Side-chain swaps in a minibinder against phosphocarrier protein HPr

The target was the phosphocarrier protein HPr from the Terrabacteria group.

Target sequence: MRVETIIKHEIGLHARPAAMFVQSASKYQADICVTYNGKEANGKSLLSVLGLGITKNAPITIHAVGQDSQAALQELQALIDGNFGE

Starting binder sequence: SAEELQARIDKIRKKMNRIEKRKFALEAVAYAYFLKVKEASGEEDIDKIVALMDPKIAKRFVRRLMKFTNKLNKLQRKVNALKAEKAALEQ

In silico complex, binder last:
């Protein structure tokens, strides 16, 4: 399963937003992967997500594979849509 | 009053901004280390580059960044509550 979305947070997917994303993703059994600019990284690894260099207004794809993949993508999309609680 | 609540919101946001600057500085150091490992290894795969980091150094970056995040989340919740209280007074 996958979702295409846009990171609208002023700093992109860095600092607190990145940490919140990883914390949320880590609650699920599904393998979660983030793709940006043709680069792919483990969505449960904070350092890997930071290594993607996701900026403001970046289009990204989130892939999830596993039993709870739909729940994982729904929570991650809601987190992004809610601007990480800001 | 609404002015008093806004002043408290502004004060908390100034504290958050200082903490965010410190977190950005730490993140820049972590990214510089990532680039060093990438250059030394010749590796292009992001997850493999991270796996090549010194485990003690990598764990320390993650722990410190998460500690800043938890503090910022607590402060953001306080700001959200004060905003809701202020909005109720302005009805």
């Amino acid at each position: 399963m996958r979702v295409e979305t846009i990171i609208k947070h002023e700093i992109g997917l860095h600092a607190r937003p990145a940490a919140m994303f990883v914390q949320s993703a880590s609650k699920y059994q599904a393998d979660i992967c983030v793709t940006y600019n043709g680069k792919e990284a483990n969505g449960k690894s904070l350092l890997s997500v930071l290594g993607l260099g996701i900026t403001k207004n970046a289009p990204i794809t989130i892939h999830a594979v596993g039993q709870d993949s739909q729940a994982a993508l729904q929570e991650l999309q809601a987190l992004i849509d809610g601007n990480f609680g800001e | 009053s609404a002015e008093e609540l806004q002043a408290r919101i502004d004060k908390i946001r100034k504290k958050m901004n200082r903490i965010e600057k410190r977190k950005f500085a730490l993140e820049a150091v972590a990214y510089a280390y990532f680039l060093k490992v990438k250059e030394a290894s010749g590796e292009e795969d992001i997850d493999k580059i991270v796996a090549l980091m010194d485990p003690k150094i990598a764990k320390r970056f993650v722990r410190r960044l998460m500690k800043f995040t938890n503090k910022l989340n607590k402060l953001q919740r306080k700001v959200n509550a004060l905003k809701a209280e202020k909005a109720a007074l302005e009805q």

None of these binders was made or assayed, and all structures and effects on binding are predictions.

The first variant introduced D47->N, F61->Y and L65->K into the starting binder and ranked lower. The swaps removed a charge from helix 2 and made helix 3 more polar. Neither sequence could be placed reliably on the target, so contacts could not explain the difference. The starting binder remained the running best.

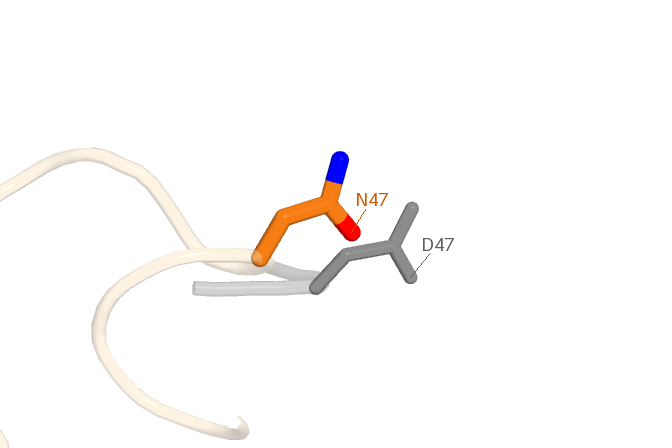
D47->N, with the starting binder laid onto the variant's pose and no target residue near enough to draw; close-ups show old side chains in gray, new ones in orange and target residues in blue. Each close-up shows one of several predicted models, with close polar atoms joined by dashes; the discussion ignores those that don't recur across predictions.

I46->K, A58->E and L72->Q were computed to be unfavorable together. Each put a polar or charged side chain in place of a nonpolar one, in helix 2 or 3. The binding mode remained uncertain, leaving the cause unresolved.

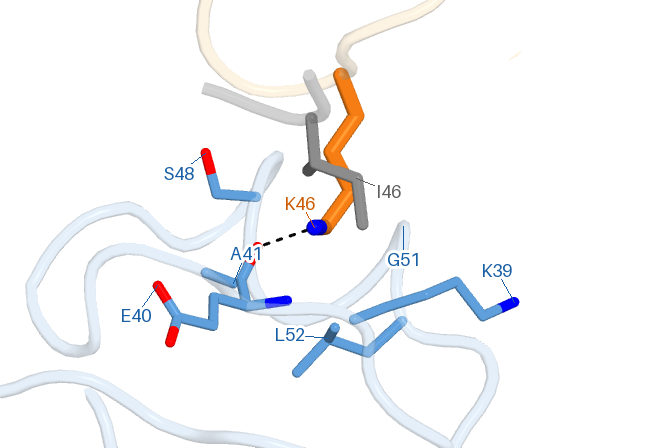
I46->K, with target K39, E40, A41, S48, G51 and L52.

K23->E, I46->V and N70->F produced a large predicted gain and became the running best. A well-defined complex emerged. In helix 1, binder E23 lay against target A15 and hydrogen-bonded to the backbone of target R16. In helix 2, V46 rested on target A41, S48 and G51, while F70 in helix 3 made no consistent target contact. Removing a positive charge near the target's arginine may have helped, although no swap was tested alone.

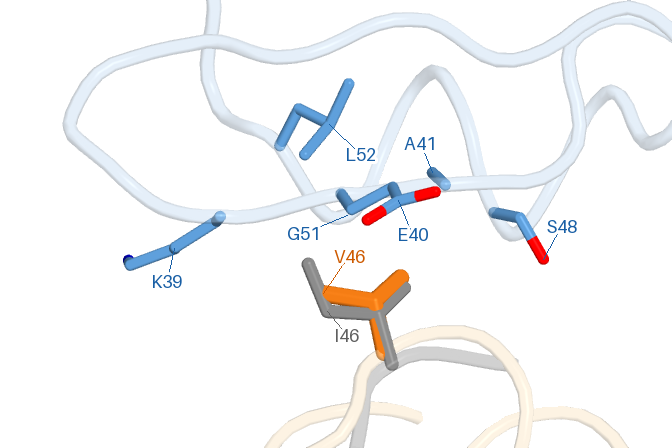
I46->V, with target K39, E40, A41, S48, G51 and L52.

With E27->K, M53->L and A58->R, the modelled interface deteriorated sharply, and the binder no longer had a reliable placement. Binder E27 had contacted target H14 and L50 and hydrogen-bonded to H14 and the backbone of A15, whereas M53 and A58 had only grazed target L47. Lysine cannot accept hydrogen bonds as a carboxylate does, making E27->K the likeliest cause.

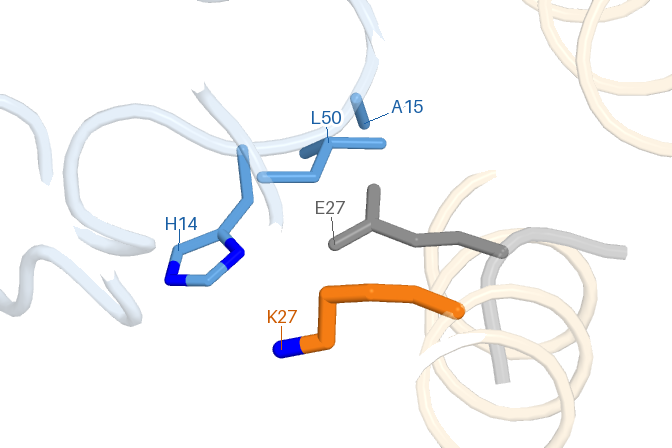
E27->K, with target H14, A15 and L50.

The variant carrying V46->T, M53->Y and M66->L ranked far lower. Binder T46 kept the valine's neighbors, and Y53, in a loop, made fuller contact with target L47. However, M66 in helix 3 had lain across target A19, V22, Q23 and L46, and leucine lost V22 and only brushed the rest. Binder Y31 gained contact with target G51, while N73 lost target M20. Methionine's long, flexible side chain probably suited this largely nonpolar patch better than a branched one.

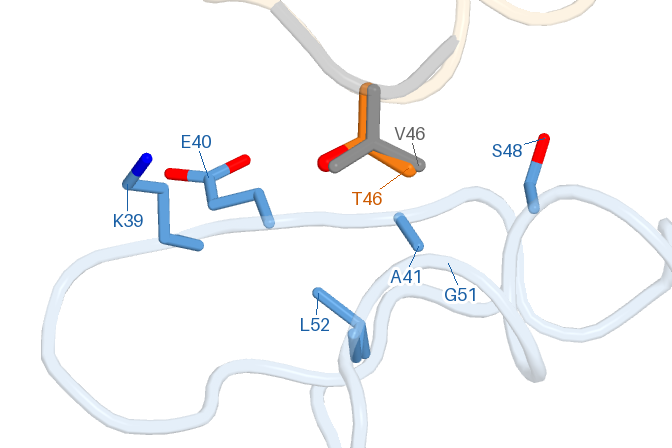
V46->T, with target K39, E40, A41, S48, G51 and L52.

Combining E23->K, A30->Q and N73->Y gave a large predicted loss, with no dependable binding mode. Binder N73 had hydrogen-bonded to target R16 and contacted M20, and A30 had sat at the edge of target L47. The return of K23 matched the uncertain placement of the starting binder, consistent with repulsion from target R16, though the bulkier residues at 30 and 73 could also have interfered.

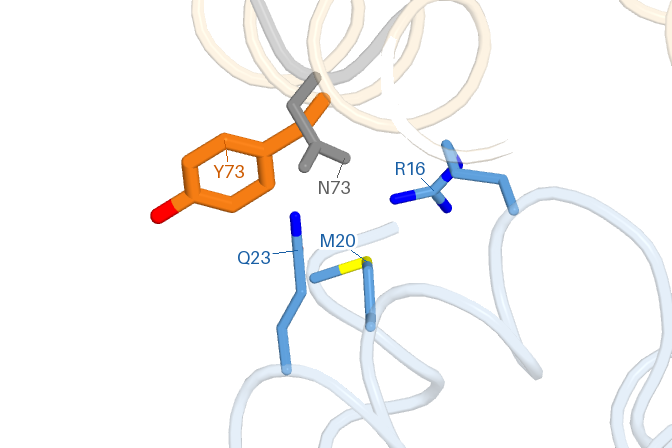
N73->Y, with the variant laid onto the running best's pose beside target R16, M20 and Q23.

A30->V, Q76->P and N80->Y were far inferior by the score. Binder V30 made only glancing contact with target L47 and L50. Toward the end of helix 3, Q76 had rested against target E86 and N80 had hydrogen-bonded to the backbone of target G85, and neither replacement held a contact. Proline, which lacks a backbone amide hydrogen, may also have distorted the helix.

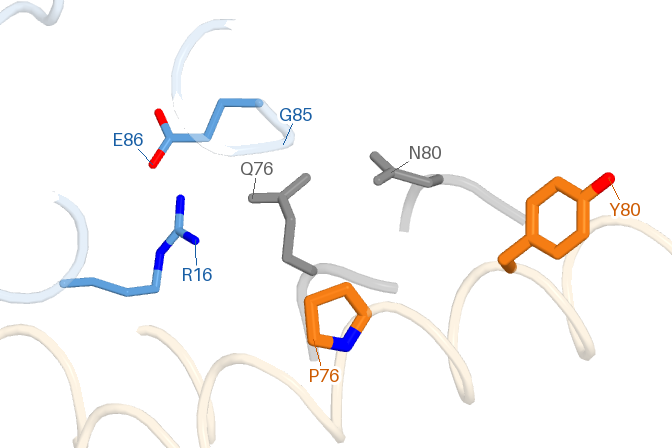
Q76->P and N80->Y, with target R16, G85 and E86.

The swaps D47->W, M66->V and Q76->Y were computed to be strongly unfavorable. Binder D47 had nestled against target A41 and N42, hydrogen-bonding to S48 and the N42 backbone. Tryptophan lost these bonds and merely skimmed target E40 and S48, suggesting that the site suited a small acceptor. Binder V66 retained only marginal contact with target Q23 and L46, and N73 lost target M20. Binder Y76 reached target R16 and hydrogen-bonded to E86, but this did not rescue the variant.

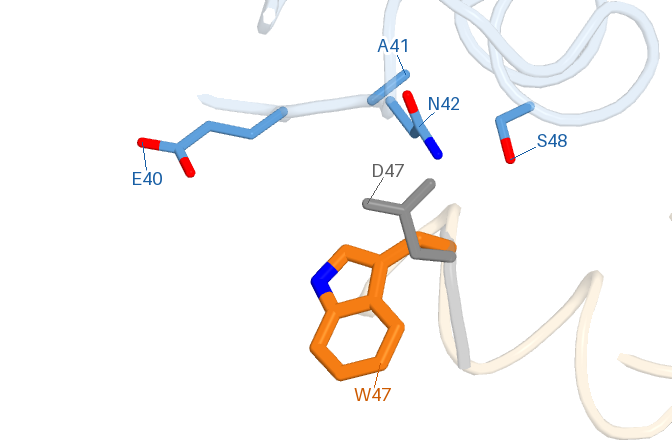
D47->W, with target E40, A41, N42 and S48.

A large predicted loss followed D47->E, V50->I and A58->V. Binder E47 preserved the aspartate's hydrogen bonds but not its close fit against target A41 and N42. Binder I50 still met target L47 and S48, and V58 settled against L47. Elsewhere, binder F34 and V46 lost target G51, and V62 lost target L47. Each swap added bulk, which may have held the binder away from the surface.

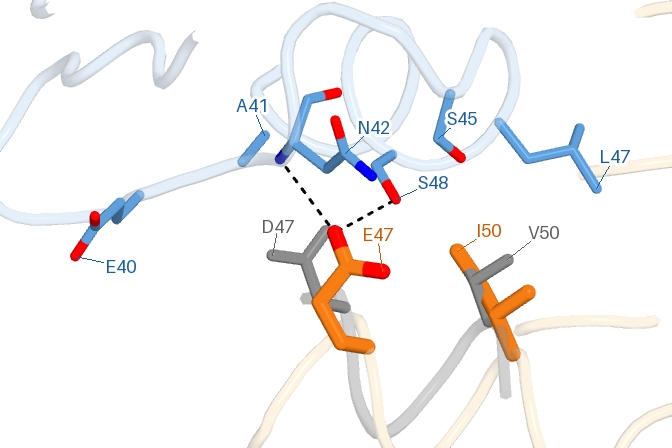
D47->E and V50->I, with target E40, A41, N42, S45, L47 and S48.

F24->A, Y31->F and N73->L ranked lower. Alanine gave up the contacts of binder F24 with target I11 and A15, and L73 kept target M20 but could not hydrogen-bond to R16. Binder F31 and F70 gained contact with target G51 and Q23, respectively, while M66 lost target V22 and Q23. The new nonpolar contacts apparently did not offset these losses.

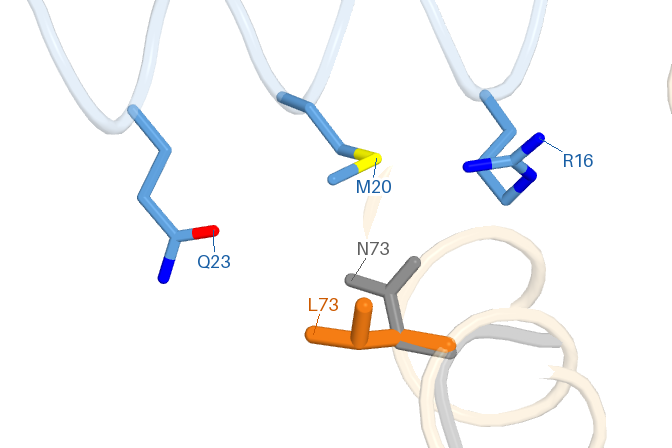
N73->L, with target R16, M20 and Q23.

For A30->S, A58->F and L65->G, the score was far inferior and the binder's position became uncertain. Both alanines had lain just within reach of target L47, where phenylalanine may have been too large. Glycine removed the side chain with which binder L65 had met target L46, and it probably weakened helix 3 as well.

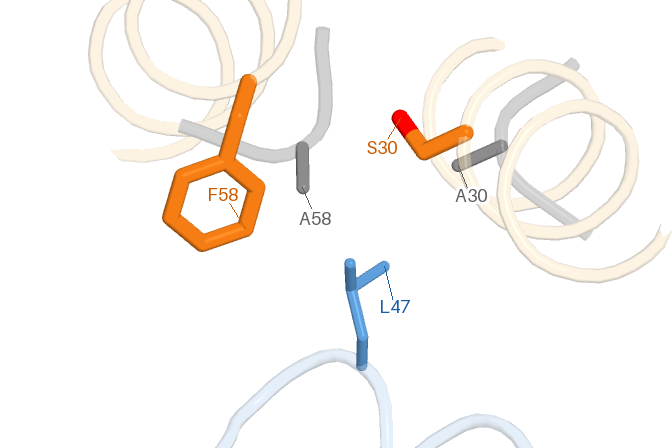
A58->F and A30->S, with target L47.

The modelled interface deteriorated with I12->T, E23->M and T69->L. Binder position 12 had no lasting target contact in either form. M23 lay against target A15 and R16 but lacked the backbone hydrogen bond. Binder T69 had contacted target R16 and A19, and leucine extended this to M20 and Q23, while nearby binder M66 lost target V22 and L46. The larger residue may have spread at its neighbor's expense.

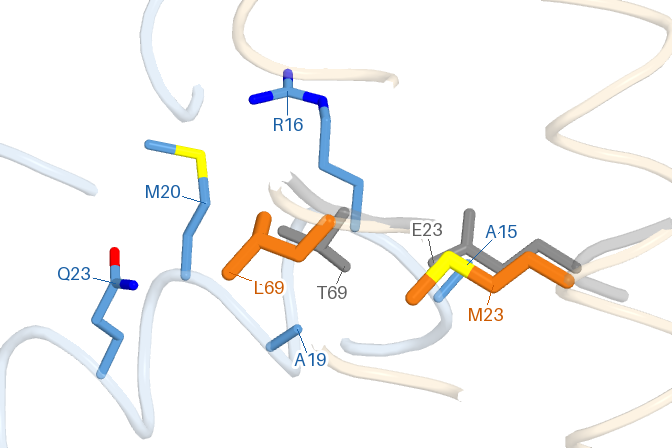
T69->L and E23->M, with target A15, R16, A19, M20 and Q23.

F34->I, M53->Y and T69->E ranked much lower. Binder F34 had covered target G51, whose lack of a side chain leaves room for a ring, but isoleucine came only loosely against G51 and L47. Binder Y53 leaned on target L47, E69 kept the threonine's partners, and F24 gained target H14. Binder E23 lost its bond to the target R16 backbone and M66 lost target V22, suggesting a shift that could not be assigned to one swap.

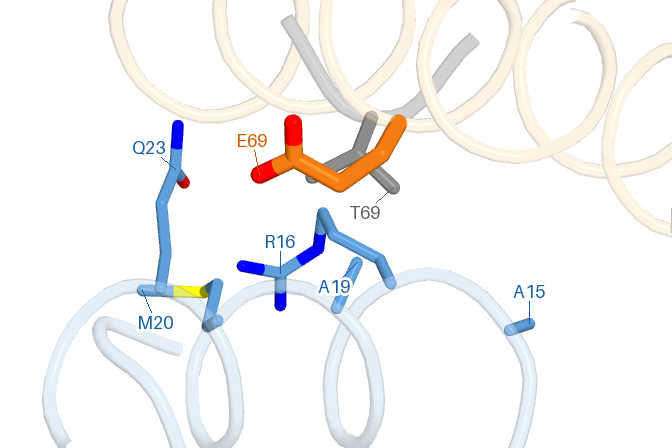
T69->E, with target A15, R16, A19, M20 and Q23.

E23->Q, F24->L and V46->I were computed to be favorable and were carried forward as the running best. Binder Q23 kept the contact with target A15 and the bond to the R16 backbone, so neither required a negative charge. Binder L24 retained target A15 but not I11, and N73 lost target M20. The restored I46 kept target S48 and G51 and exchanged A41 for K39 and L52. Isoleucine may have filled this site better, although its contribution was not isolated.

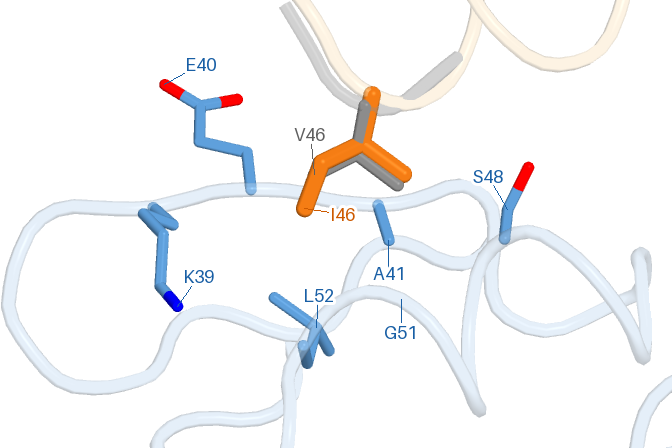
V46->I, with target K39, E40, A41, S48, G51 and L52.

Against this running best, V50->M, V62->T and L65->G gave a large predicted loss and left the binding mode unresolved. Binder V50 had contacted target L47 and S48, V62 target L46 and L47, and L65 target L46. All the swaps thus altered the cover over these target leucines, and G65 again coincided with an unreliable placement.

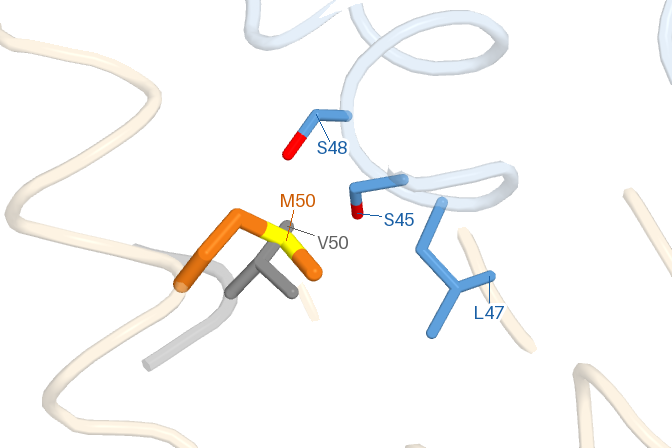
V50->M, with target S45, L47 and S48.

The variant with Q23->E, V62->N and N73->H was markedly inferior by the score. Binder E23 stayed beside target A15 but lacked the R16 backbone bond it had formed earlier. Binder N62 lost target L46, and H73 only brushed target R16 and M20, without a hydrogen bond. Binder E20 and L24 gained target I11, while I46 lost target G51. The loss of hydrogen bonding to target R16 was a plausible cause.

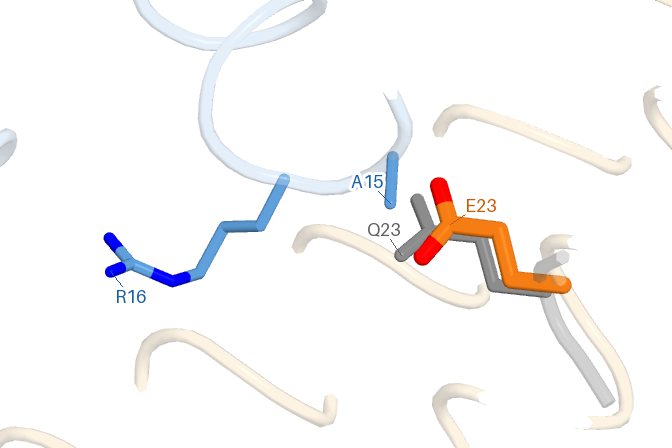
Q23->E, with target A15 and R16.

I12->L, Q23->M and V62->E left the ranking essentially unchanged, and the running best was retained. Binder L12 made no persistent target contact, and M23 traded the backbone bond for side-chain contact with target R16. Binder E62 still met target L46 and L47, perhaps through its methylene groups, so this position did not strictly need a nonpolar residue. Again, binder E20 and L24 gained target I11 and I46 lost target G51.

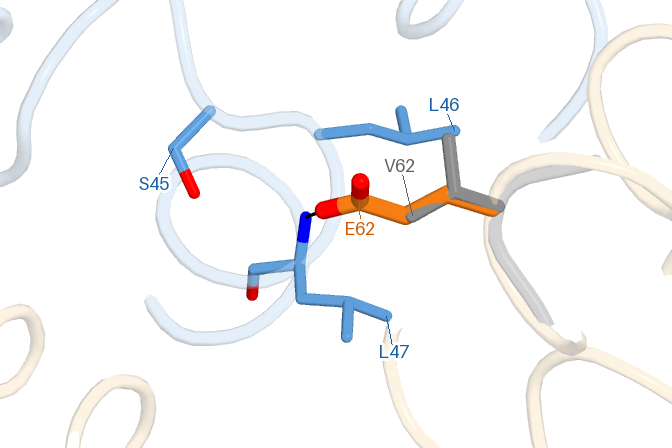
V62->E, with target S45, L46 and L47.

The best design overall was the variant that introduced E23->Q, F24->L and V46->I. It ranked far higher than the starting binder, had a confidently modelled interface, and differed from the start only by K23->Q, F24->L and N70->F.

Final binder sequence: SAEELQARIDKIRKKMNRIEKRQLALEAVAYAYFLKVKEASGEEDIDKIVALMDPKIAKRFVRRLMKFTFKLNKLQRKVNALKAEKAALEQ

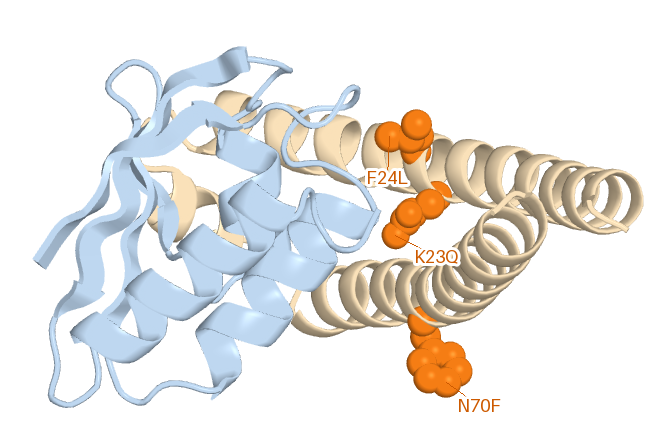
The final complex, with the target in pale blue, the binder in pale orange and side chains that differ from the start as orange spheres.

The predictions favored a binder that covered the target's nonpolar patches and surrounded them with hydrogen bonds. Binder I46 lay over target G51 and L52, V50, V62 and L65 covered target L46 and L47, and the flexible M66 reached from target L46 to A19 and V22. Binder L24 met target A15, while T69 and L72 rested against target R16. The favored polar groups were Q23 at the target R16 backbone, E27 at target H14 and A15, a short D47 at target N42 and S48, and the amides N73, Q76 and N80 at target R16, E86 and G85, respectively.

Because swaps came in groups, the features to avoid were inferred from shared outcomes. The predictions disfavored binders with lysine at 23 or 27, larger residues at 47, glycine at 65, branched residues at 66, proline at 76, or a residue at 73 that gave up the hydrogen bond to target R16.